# Side-chain swaps in an antibody Fv against a Mut7-C RNase domain protein

The target is a Mut7-C RNase domain-containing protein from Roseivirga: MRCSSGKIQYDSQQLAEDALIDQHIYKGFAEHQGPQNVYECRDCGYWHMTSKNAERLPRLQEMIDSGEMRKKQQASQWERRF

Starting Fv, numbered sequentially along each chain: VH: DVQLQESGPGLVKPSQSLSLTCSVTGYSNDDDLFWSWIRQFPGNKLEWMGYIEDDEVIHFNPSLKSRFSITRDTSKNQFFLKLNSVTTEDTATYYCTRSADFFDDPDFWGQGTSVTVSS VL: DIQLTQTTSSLSASLGDRVTISCRASQDIFGRLNWYQQKPDGTVKLLIYYPNKLESGVPSRFTASGSGRDYSLAISNLEQEDIATYFCQQYHSLPVTFGGGTKLEIK

Computed backbone of the complex, before any changes:
Amino acid sequence: MRCSSGKIQYDSQQLAEDALIDQHIYKGFAEHQGPQNVYECRDCGYWHMTSKNAERLPRLQEMIDSGEMRKKQQASQWERRF
Amino acid sequence: DVQLQESGPGLVKPSQSLSLTCSVTGYSNDDDLFWSWIRQFPGNKLEWMGYIEDDEVIHFNPSLKSRFSITRDTSKNQFFLKLNSVTTEDTATYYCTRSADFFDDPDFWGQGTSVTVSS
Amino acid sequence: DIQLTQTTSSLSASLGDRVTISCRASQDIFGRLNWYQQKPDGTVKLLIYYPNKLESGVPSRFTASGSGRDYSLAISNLEQEDIATYFCQQYHSLPVTFGGGTKLEIK
């Protein structure tokens, strides 16, 4: 089901966060690009991703700071080649 | 309802620049919306060209990066395509599109505008 | 880049038939696939997203399935208005890519 906003509906905060991390890994976003956090929608009651209102998801920030995001992005590129 | 309409010249000479406008009407909000250009060549092949959010370009198709630019005037609900140094291989129907969820689903498409590159 | 292959470029069927259109990705795309209908006049409409969810206003005789690399769109009880070209499109990774299309004709 799609929200009236046009966004995909995630059943839980954890599912939305996992999808956000996947987006960064597979789409190769730079640090400031792509979804930055998740929120519970007051209109539909499900969870969505957002690039605005700007506090970055702590899990994403930790992966960026540790270099883990870059490593996973690189590994994703290798997986697509093989 | 959101509606997108492409406008611009239907004929462009080789080596010139192609400029197109997408006008957005109907409902518009300040959420995470992504605006893009997609073209369809003779023979049906579809090629995504690039995405913009607000007035910041997010990603280009690498095959077009040096020739293609996309810009947006948020105050007029318009966004623009510029393609430099065109050749007959740029002959295509050009669509402007909207995506509401981080490039996942270009769910609103304009009617398309035919552009021929010819002498 | 992720390539999407629609091996059938054109297909002809009769009113009331059921047809199936296939799309194969060059790698696992984890269900991140949409289907579009392009009418003869060039109008493009999203039919199915993620990969089997029906867009609002689309008749229930359109269905889709698939996982991994293999996806299909089925149209049952074909009607005249179903004359169109059908494209699959992946959004797993950038750049966004489309299949080559399958043109459906009635007769």
């Amino acid at each position: 089901m799609r929200c009236s906003s046009g966004k995909i509906q995630y059943d839980s905060q954890q599912l939305a966060e996992d999808a956000l991390i996947d987006q960064h890994i597979y789409k190769g976003f730079a640090e400031h690009q792509g979804p930055q956090n998740v929120y519970e929608c007051r209109d539909c009651g499900y969870w969505h991703m957002t690039s605005k209102n700007a506090e970055r998801l702590p899990r994403l920030q930790e992966m960026i700071d540790s270099g883990e995001m870059r490593k996973k992005q690189q590994a994703s590129q290798w997986e697509r080649r093989f | 309802d959101v509606q997108l309409q492409e406008s611009g010249p239907g004929l462009v000479k080789p080596s010139q620049s192609l400029s197109l406008t997408c006008s957005v009407t109907g409902y518009s909000n300040d959420d995470d919306l992504f605006w893009s250009w997609i073209r369809q060549f003779p023979g049906n092949k579809l090629e995504w060209m690039g995405y913009i959010e607000d007035d910041e370009v997010i990603h280009f198709n690498p095959s077009l990066k040096s020739r293609f630019s996309i810009t947006r005037d948020t105050s007029k609900n318009q966004f623009f395509l510029k393609l430099n140094s065109v050749t007959t291989e740029d002959t295509a129907t050009y669509y402007c599109t909207r995506s509401a969820d981080f490039f996942d689903d270009p769910d609103f498409w304009g009617q398309g505008t035919s552009v021929t590159v010819s002498s | 880049d992720i390539q999407l292959t629609q091996t059938t470029s054109s297909l002809s069927a009769s009113l009331g038939d059921r047809v199936t259109i296939s799309c194969r990705a060059s790698q696992d795309i984890f269900g991140r696939l949409n289907w579009y209908q392009q009418k003869p006049d060039g109008t493009v409409k999203l039919l199915i997203y993620y990969p089997n969810k029906l867009e609002s206003g689309v008749p229930s005789r359109f269905t889709a399935s698939g996982s991994g690399r293999d996806y299909s769109l089925a149209i049952s009880n074909l009607e005249q208005e179903d004359i169109a070209t059908y494209f699959c499109q992946q959004y797993h990774s950038l750049p966004v890519t489309f299949g080559g299309g399958t043109k459906l004709e009635i007769k």

All structures and outcomes here are computational predictions of the interface, not measurements.

## 1. VL Arg32Tyr + Tyr91Asp

VL Arg32 in CDR-L1 forms a salt bridge with target Asp22, and VL Tyr91 in CDR-L3 grazes target Lys27. The variant performs about the same in silico, so the starting design remains the reference. The new tyrosine only brushes target Ala19 and Asp22, and the aspartate hardly reaches Lys27, suggesting that the lost bridge is dispensable or compensated.

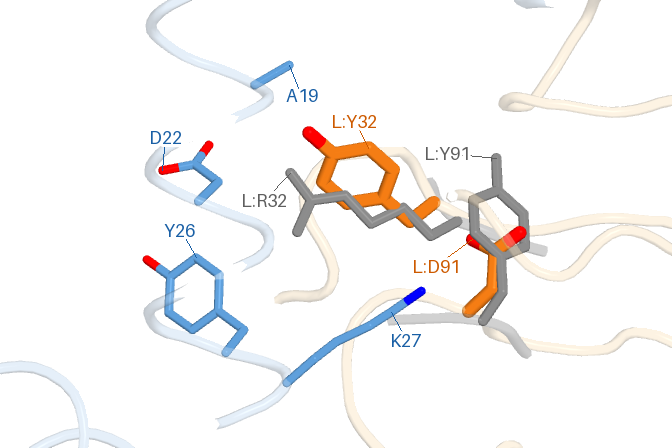
VL Arg32Tyr + Tyr91Asp near target Asp22 and Lys27, with old side chains gray, new ones orange and target residues blue. Dashes in these pictures mark polar contacts in a single prediction; the text follows the consensus of the predictions, so the two can differ.

## 2. VH Asp54Glu + Ala100Thr

VH Asp54 in CDR-H2 pairs with target Lys52, while VH Ala100 in CDR-H3 rests on target Gly6. The swaps are computed to be strongly unfavorable. No reliable pose emerges, so contacts cannot explain the loss.

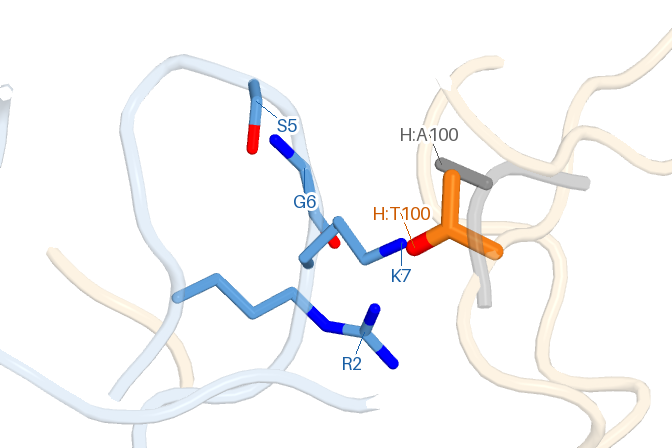
VH Ala100Thr beside target Ser5, Gly6 and Lys7.

## 3. VH Asp101Leu + VL Leu94Ala

VH Asp101 lies against target Lys7 and Ile8 and hydrogen-bonds to the latter's backbone. VL Leu94 touches target Lys27. This pair underperforms badly in silico, leaving the pose uncertain. A leucine side chain cannot hydrogen-bond and alanine offers less packing surface, so either could be responsible.

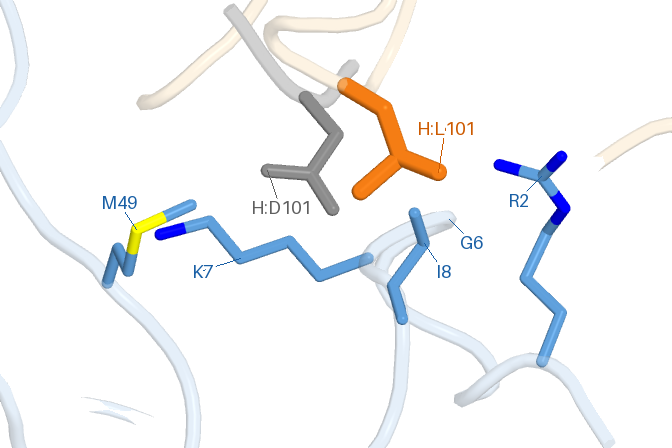
VH Asp101Leu overlaid on the reference pose, near target Lys7 and Ile8.

## 4. VH Phe103Leu + VL His92Leu

VH Phe103 in CDR-H3 skims target Lys27, and VL His92 in CDR-L3 leans on target Tyr26. The variant outperforms in silico and becomes the reference. VH Leu103 packs against target Ile8, while VL Leu92 keeps the Tyr26 contact, joined by VL Phe30. Better hydrophobic fit is a likely reason, though neither swap is isolated.

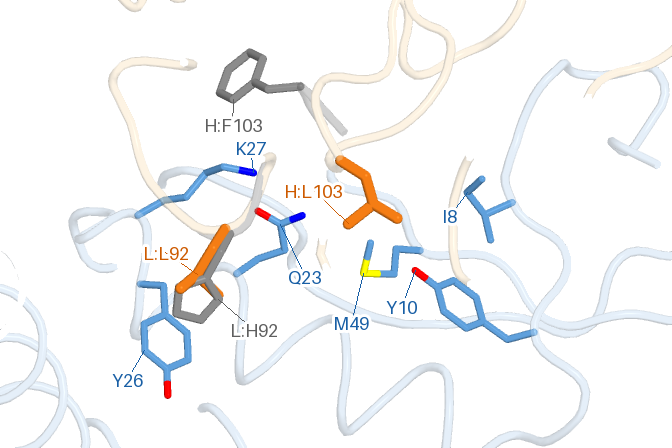
VH Phe103Leu + VL His92Leu near target Ile8 and Tyr26, with the old binder overlaid on the new pose.

## 5. VH His59Tyr + Ala100Gln + Asp105Phe + VL Tyr91Asp

VH His59 touches target Phe29, VH Ala100 sits on target Gly6, and VH Asp105 pairs with target Arg2. The VL Tyr91 backbone hydrogen-bonds to target Lys27. The set is computed to be favorable, and all four swaps carry forward.

VH Gln100 adds a hydrogen bond to the target Ser5 backbone, and VH Phe105 covers target Arg2 and Ile8. VH Tyr59 has no stable contact, while VL Asp91 retains the backbone bond. Since VL Glu55 and VH Asp107 still satisfy the arginine's charge, trading one acid for aromatic packing may pay off.

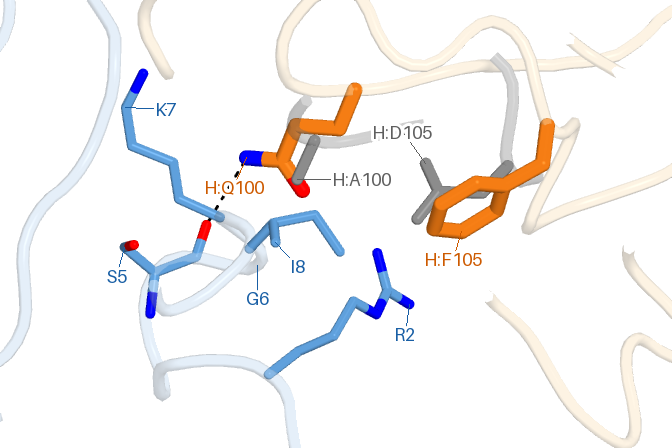
VH Ala100Gln + Asp105Phe with target Arg2, Ser5, Gly6 and Ile8.

## 6. VL Glu55Leu + Leu94Val

VL Glu55 in CDR-L2 bridges to target Arg2, and VL Leu94 meets target Lys27. In silico, the variant underperforms by a wide margin and has no dependable pose. Losing the charge pair is a plausible cause, as is shortening the leucine.

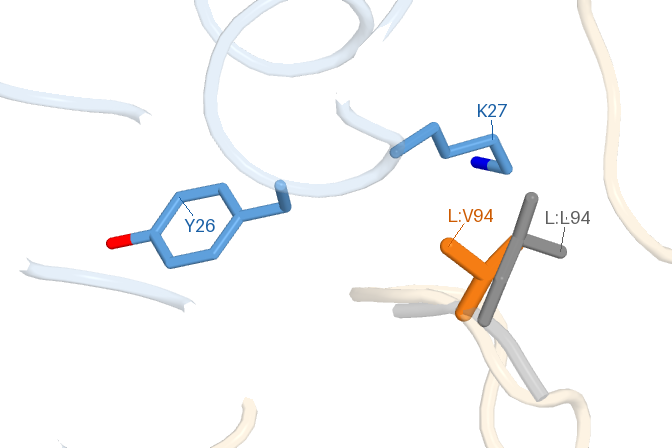
VL Leu94Val overlaid on the reference pose, near target Tyr26 and Lys27.

## 7. VL Phe30Gly + Arg32Lys

VL Phe30 packs against target Tyr26, while VL Arg32 sits near the similarly charged target Lys27. The computed effect is unfavorable. Neither new residue holds a contact, although VL Asp91 gains a salt bridge to Lys27. That probably cannot repay the loss of aromatic packing.

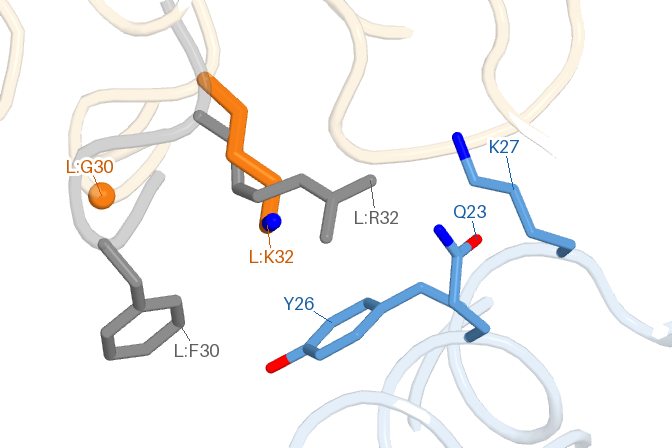
VL Phe30Gly + Arg32Lys near target Gln23, Tyr26 and Lys27.

## 8. VL Phe30Met + Lys53Tyr + Glu55Val + Ser93Phe

In order, the old residues contact target Tyr26, Met1 (faintly), Arg2 and Arg80. The combination underperforms in silico. VL Met30 keeps its partner, VL Tyr53 packs against target Met1, and VL Phe93 spans target Tyr26 and Arg80, but VL Val55 loses the salt bridge. CDR-H3 also sheds packing, so the added bulk seems a poor exchange.

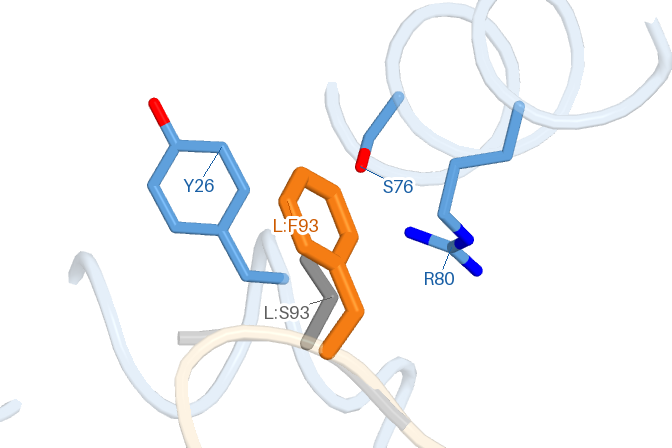
VL Ser93Phe with target Tyr26, Ser76 and Arg80.

## 9. VH Asp107Trp + VL Tyr49Ala

VH Asp107 pairs with target Arg2. Framework residue VL Tyr49 packs against target Met1, Arg2 and Ile8, hydrogen-bonding to the backbone of the first two. The result is computed to be highly unfavorable, with no trustworthy pose. Both swaps remove partners of Arg2, which suggests that it is an anchor.

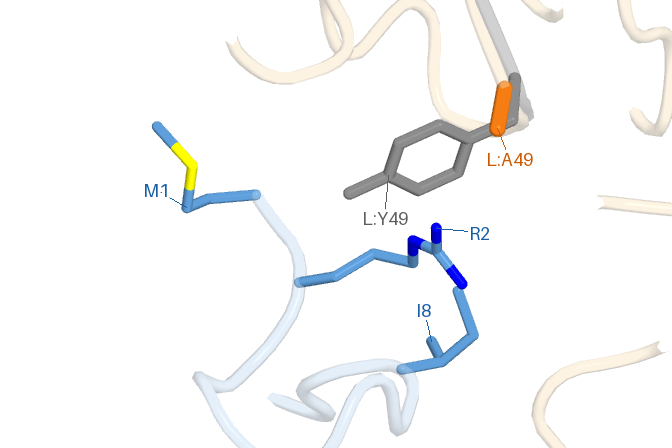
VL Tyr49Ala overlaid on the reference pose, with target Met1, Arg2 and Ile8.

## 10. VH Phe102Leu + Asp107Thr + VL Glu55Asp + Leu92Tyr

VH Phe102 nestles among target Gly34, Pro35 and Met49 through Ser51. Both acids bridge to target Arg2, and VL Leu92 touches target Tyr26. The variant underperforms severely in silico and cannot be placed confidently. Removing one acid and shortening the other may loosen the arginine site, but four swaps obscure the cause.

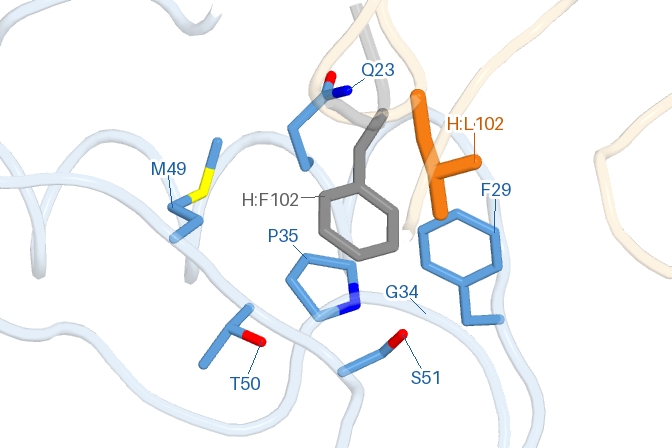
VH Phe102Leu among target Gly34, Pro35, Met49, Thr50 and Ser51.

## 11. VH Glu56Thr + Ile58Phe + Asp101Tyr + Asp104Glu

VH Glu56 hydrogen-bonds to target His32, and VH Ile58 touches target Phe29 and Gln33. VH Asp101 and Asp104 pair with target Lys7 and Lys27, respectively. These swaps are computed to be very unfavorable.

Both CDR-H2 positions largely disengage. VH Tyr101 packs against target Lys7, Ile8 and Met49, and VH Glu104 hydrogen-bonds to target Gln23. The lost salt bridges may outweigh these gains: even keeping a charge need not keep its pairing.

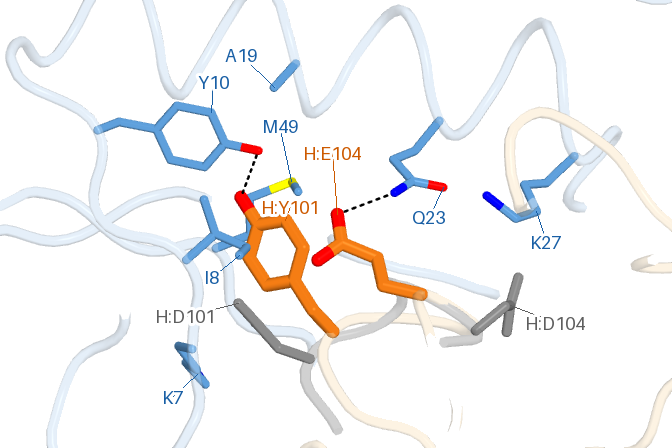
VH Asp101Tyr + Asp104Glu near target Lys7, Ile8, Gln23 and Lys27.

## 12. VH Glu53Lys + VL Arg32Tyr

VH Glu53 bridges to target Lys52, and VL Arg32 still faces the positive target Lys27. This pair outperforms in silico and becomes the new reference.

The pose shifts, and VH Asp101 leaves target Lys7 for Gly34. VH Lys53 has no lasting contact, while VL Tyr32 packs against target Gln23, Tyr26 and Lys27 and hydrogen-bonds to the Gln23 backbone. Replacing repulsion with packing plausibly helps. The same tyrosine scarcely made contact in step 1, so its value appears to depend on the surrounding swaps.

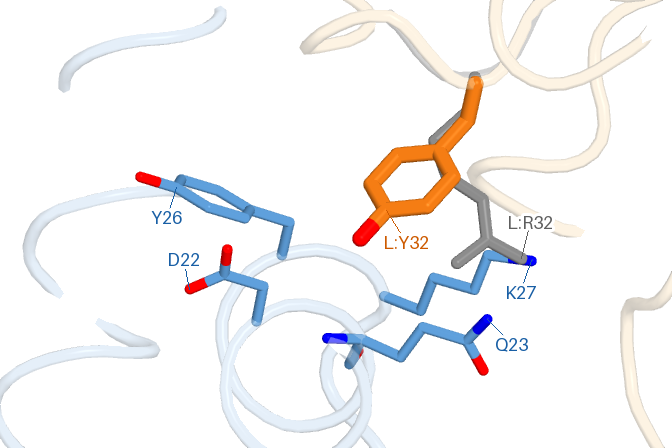
VL Arg32Tyr near target Gln23, Tyr26 and Lys27, with the old binder overlaid on the new pose.

## 13. VH Asn29Ile + Asp104Leu

VH Asn29 in CDR-H1 grazes target Lys52, and VH Asp104 now only brushes target Lys27. The computed outcome is sharply unfavorable. Neither replacement makes substantial contact, while VH Gln100 and Asp101 lose hydrogen bonds to target Ser5 and Ser51. The harm may be indirect, through the shape of CDR-H3.

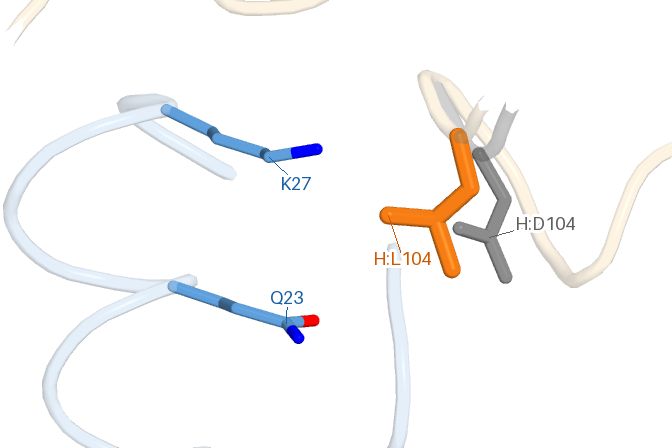
VH Asp104Leu with target Gln23 and Lys27.

## 14. VH Tyr59Gly + Asp104Leu

VH Tyr59 hydrogen-bonds to target Gln33, and VH Asp104 lightly touches target Lys27. The variant underperforms in silico. Glycine loses the bond and leucine adds little. The same CDR-H3 hydrogen bonds vanish as in step 13, casting suspicion on the shared swap.

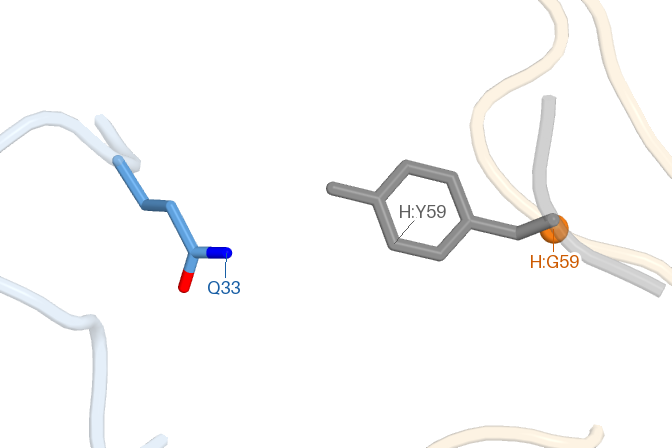
VH Tyr59Gly beside target Gln33.

## 15. VH Asp104Leu + VL Gly31Lys

VH Asp104 skirts target Lys27, while VL Gly31 has no regular partner. Together the swaps are computed to be strongly unfavorable. Neither gains a contact, and VH Tyr59 and Gln100 lose their hydrogen bonds. Leucine again looks disruptive, though it is never tested alone.

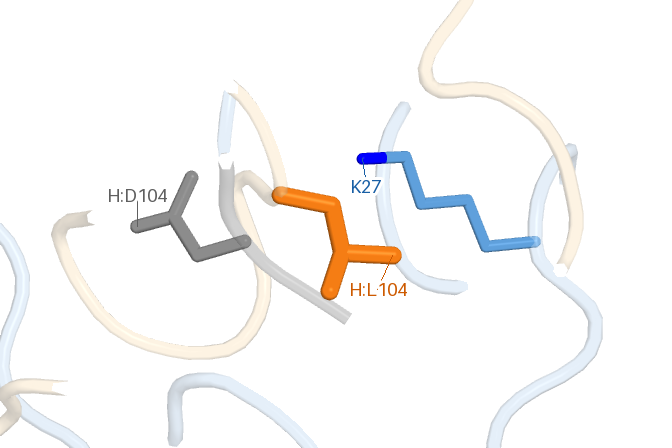
VH Asp104Leu beside target Lys27.

## 16. VH Asp31Asn + Tyr59Gly + Phe108Leu + VL Asp28Glu

VH Asp31 pairs with target Lys7, VH Tyr59 bonds to target Gln33, and VH Phe108 grazes target Arg2. VL Asp28 shares a backbone hydrogen bond with target Arg80. This set underperforms in silico. VH Asn31 keeps its packing against target Lys52, but the salt bridge and both hydrogen bonds disappear, probably a cumulative cost.

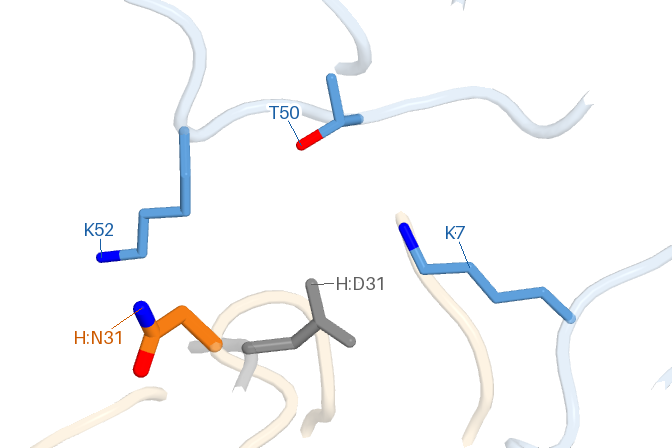
VH Asp31Asn with target Lys7, Thr50 and Lys52.

## What this target wants from a binder

The best design comes from step 12, retains the swaps from steps 4 and 5, and far outperforms the start in silico, with a confidently predicted interface.

Final sequence: VH: DVQLQESGPGLVKPSQSLSLTCSVTGYSNDDDLFWSWIRQFPGNKLEWMGYIKDDEVIYFNPSLKSRFSITRDTSKNQFFLKLNSVTTEDTATYYCTRSQDFLDFPDFWGQGTSVTVSS VL: DIQLTQTTSSLSASLGDRVTISCRASQDIFGYLNWYQQKPDGTVKLLIYYPNKLESGVPSRFTASGSGRDYSLAISNLEQEDIATYFCQQDLSLPVTFGGGTKLEIK

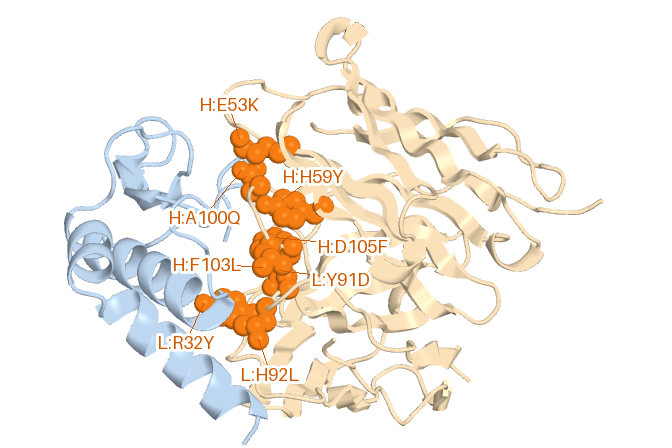
The final complex, with the target pale blue, the binder pale orange and changed side chains as orange spheres.

The predictions favor surrounding target Arg2 with acids at VL 55 and VH 107, plus aromatics at VL 49 and VH 105 that also cover target Ile8. Around target Tyr26 and Lys27, they favor packing from VL Phe30, Tyr32 and Leu92 and VH Leu103, with VL Asp91 supplying a countercharge. Polar contacts from VH Asp31, Tyr59, Gln100 and Asp101, the ring of VH Phe102, and VL Gln27 and Asp28 at target Arg80 round out the modelled interface.

They disfavor stripping partners from target Arg2, shrinking VL Phe30, VL Leu94 or VH Tyr59, and replacing VH Asp101 or Asp104 with bulkier residues. Because every step combines swaps, these preferences for individual positions remain inferences.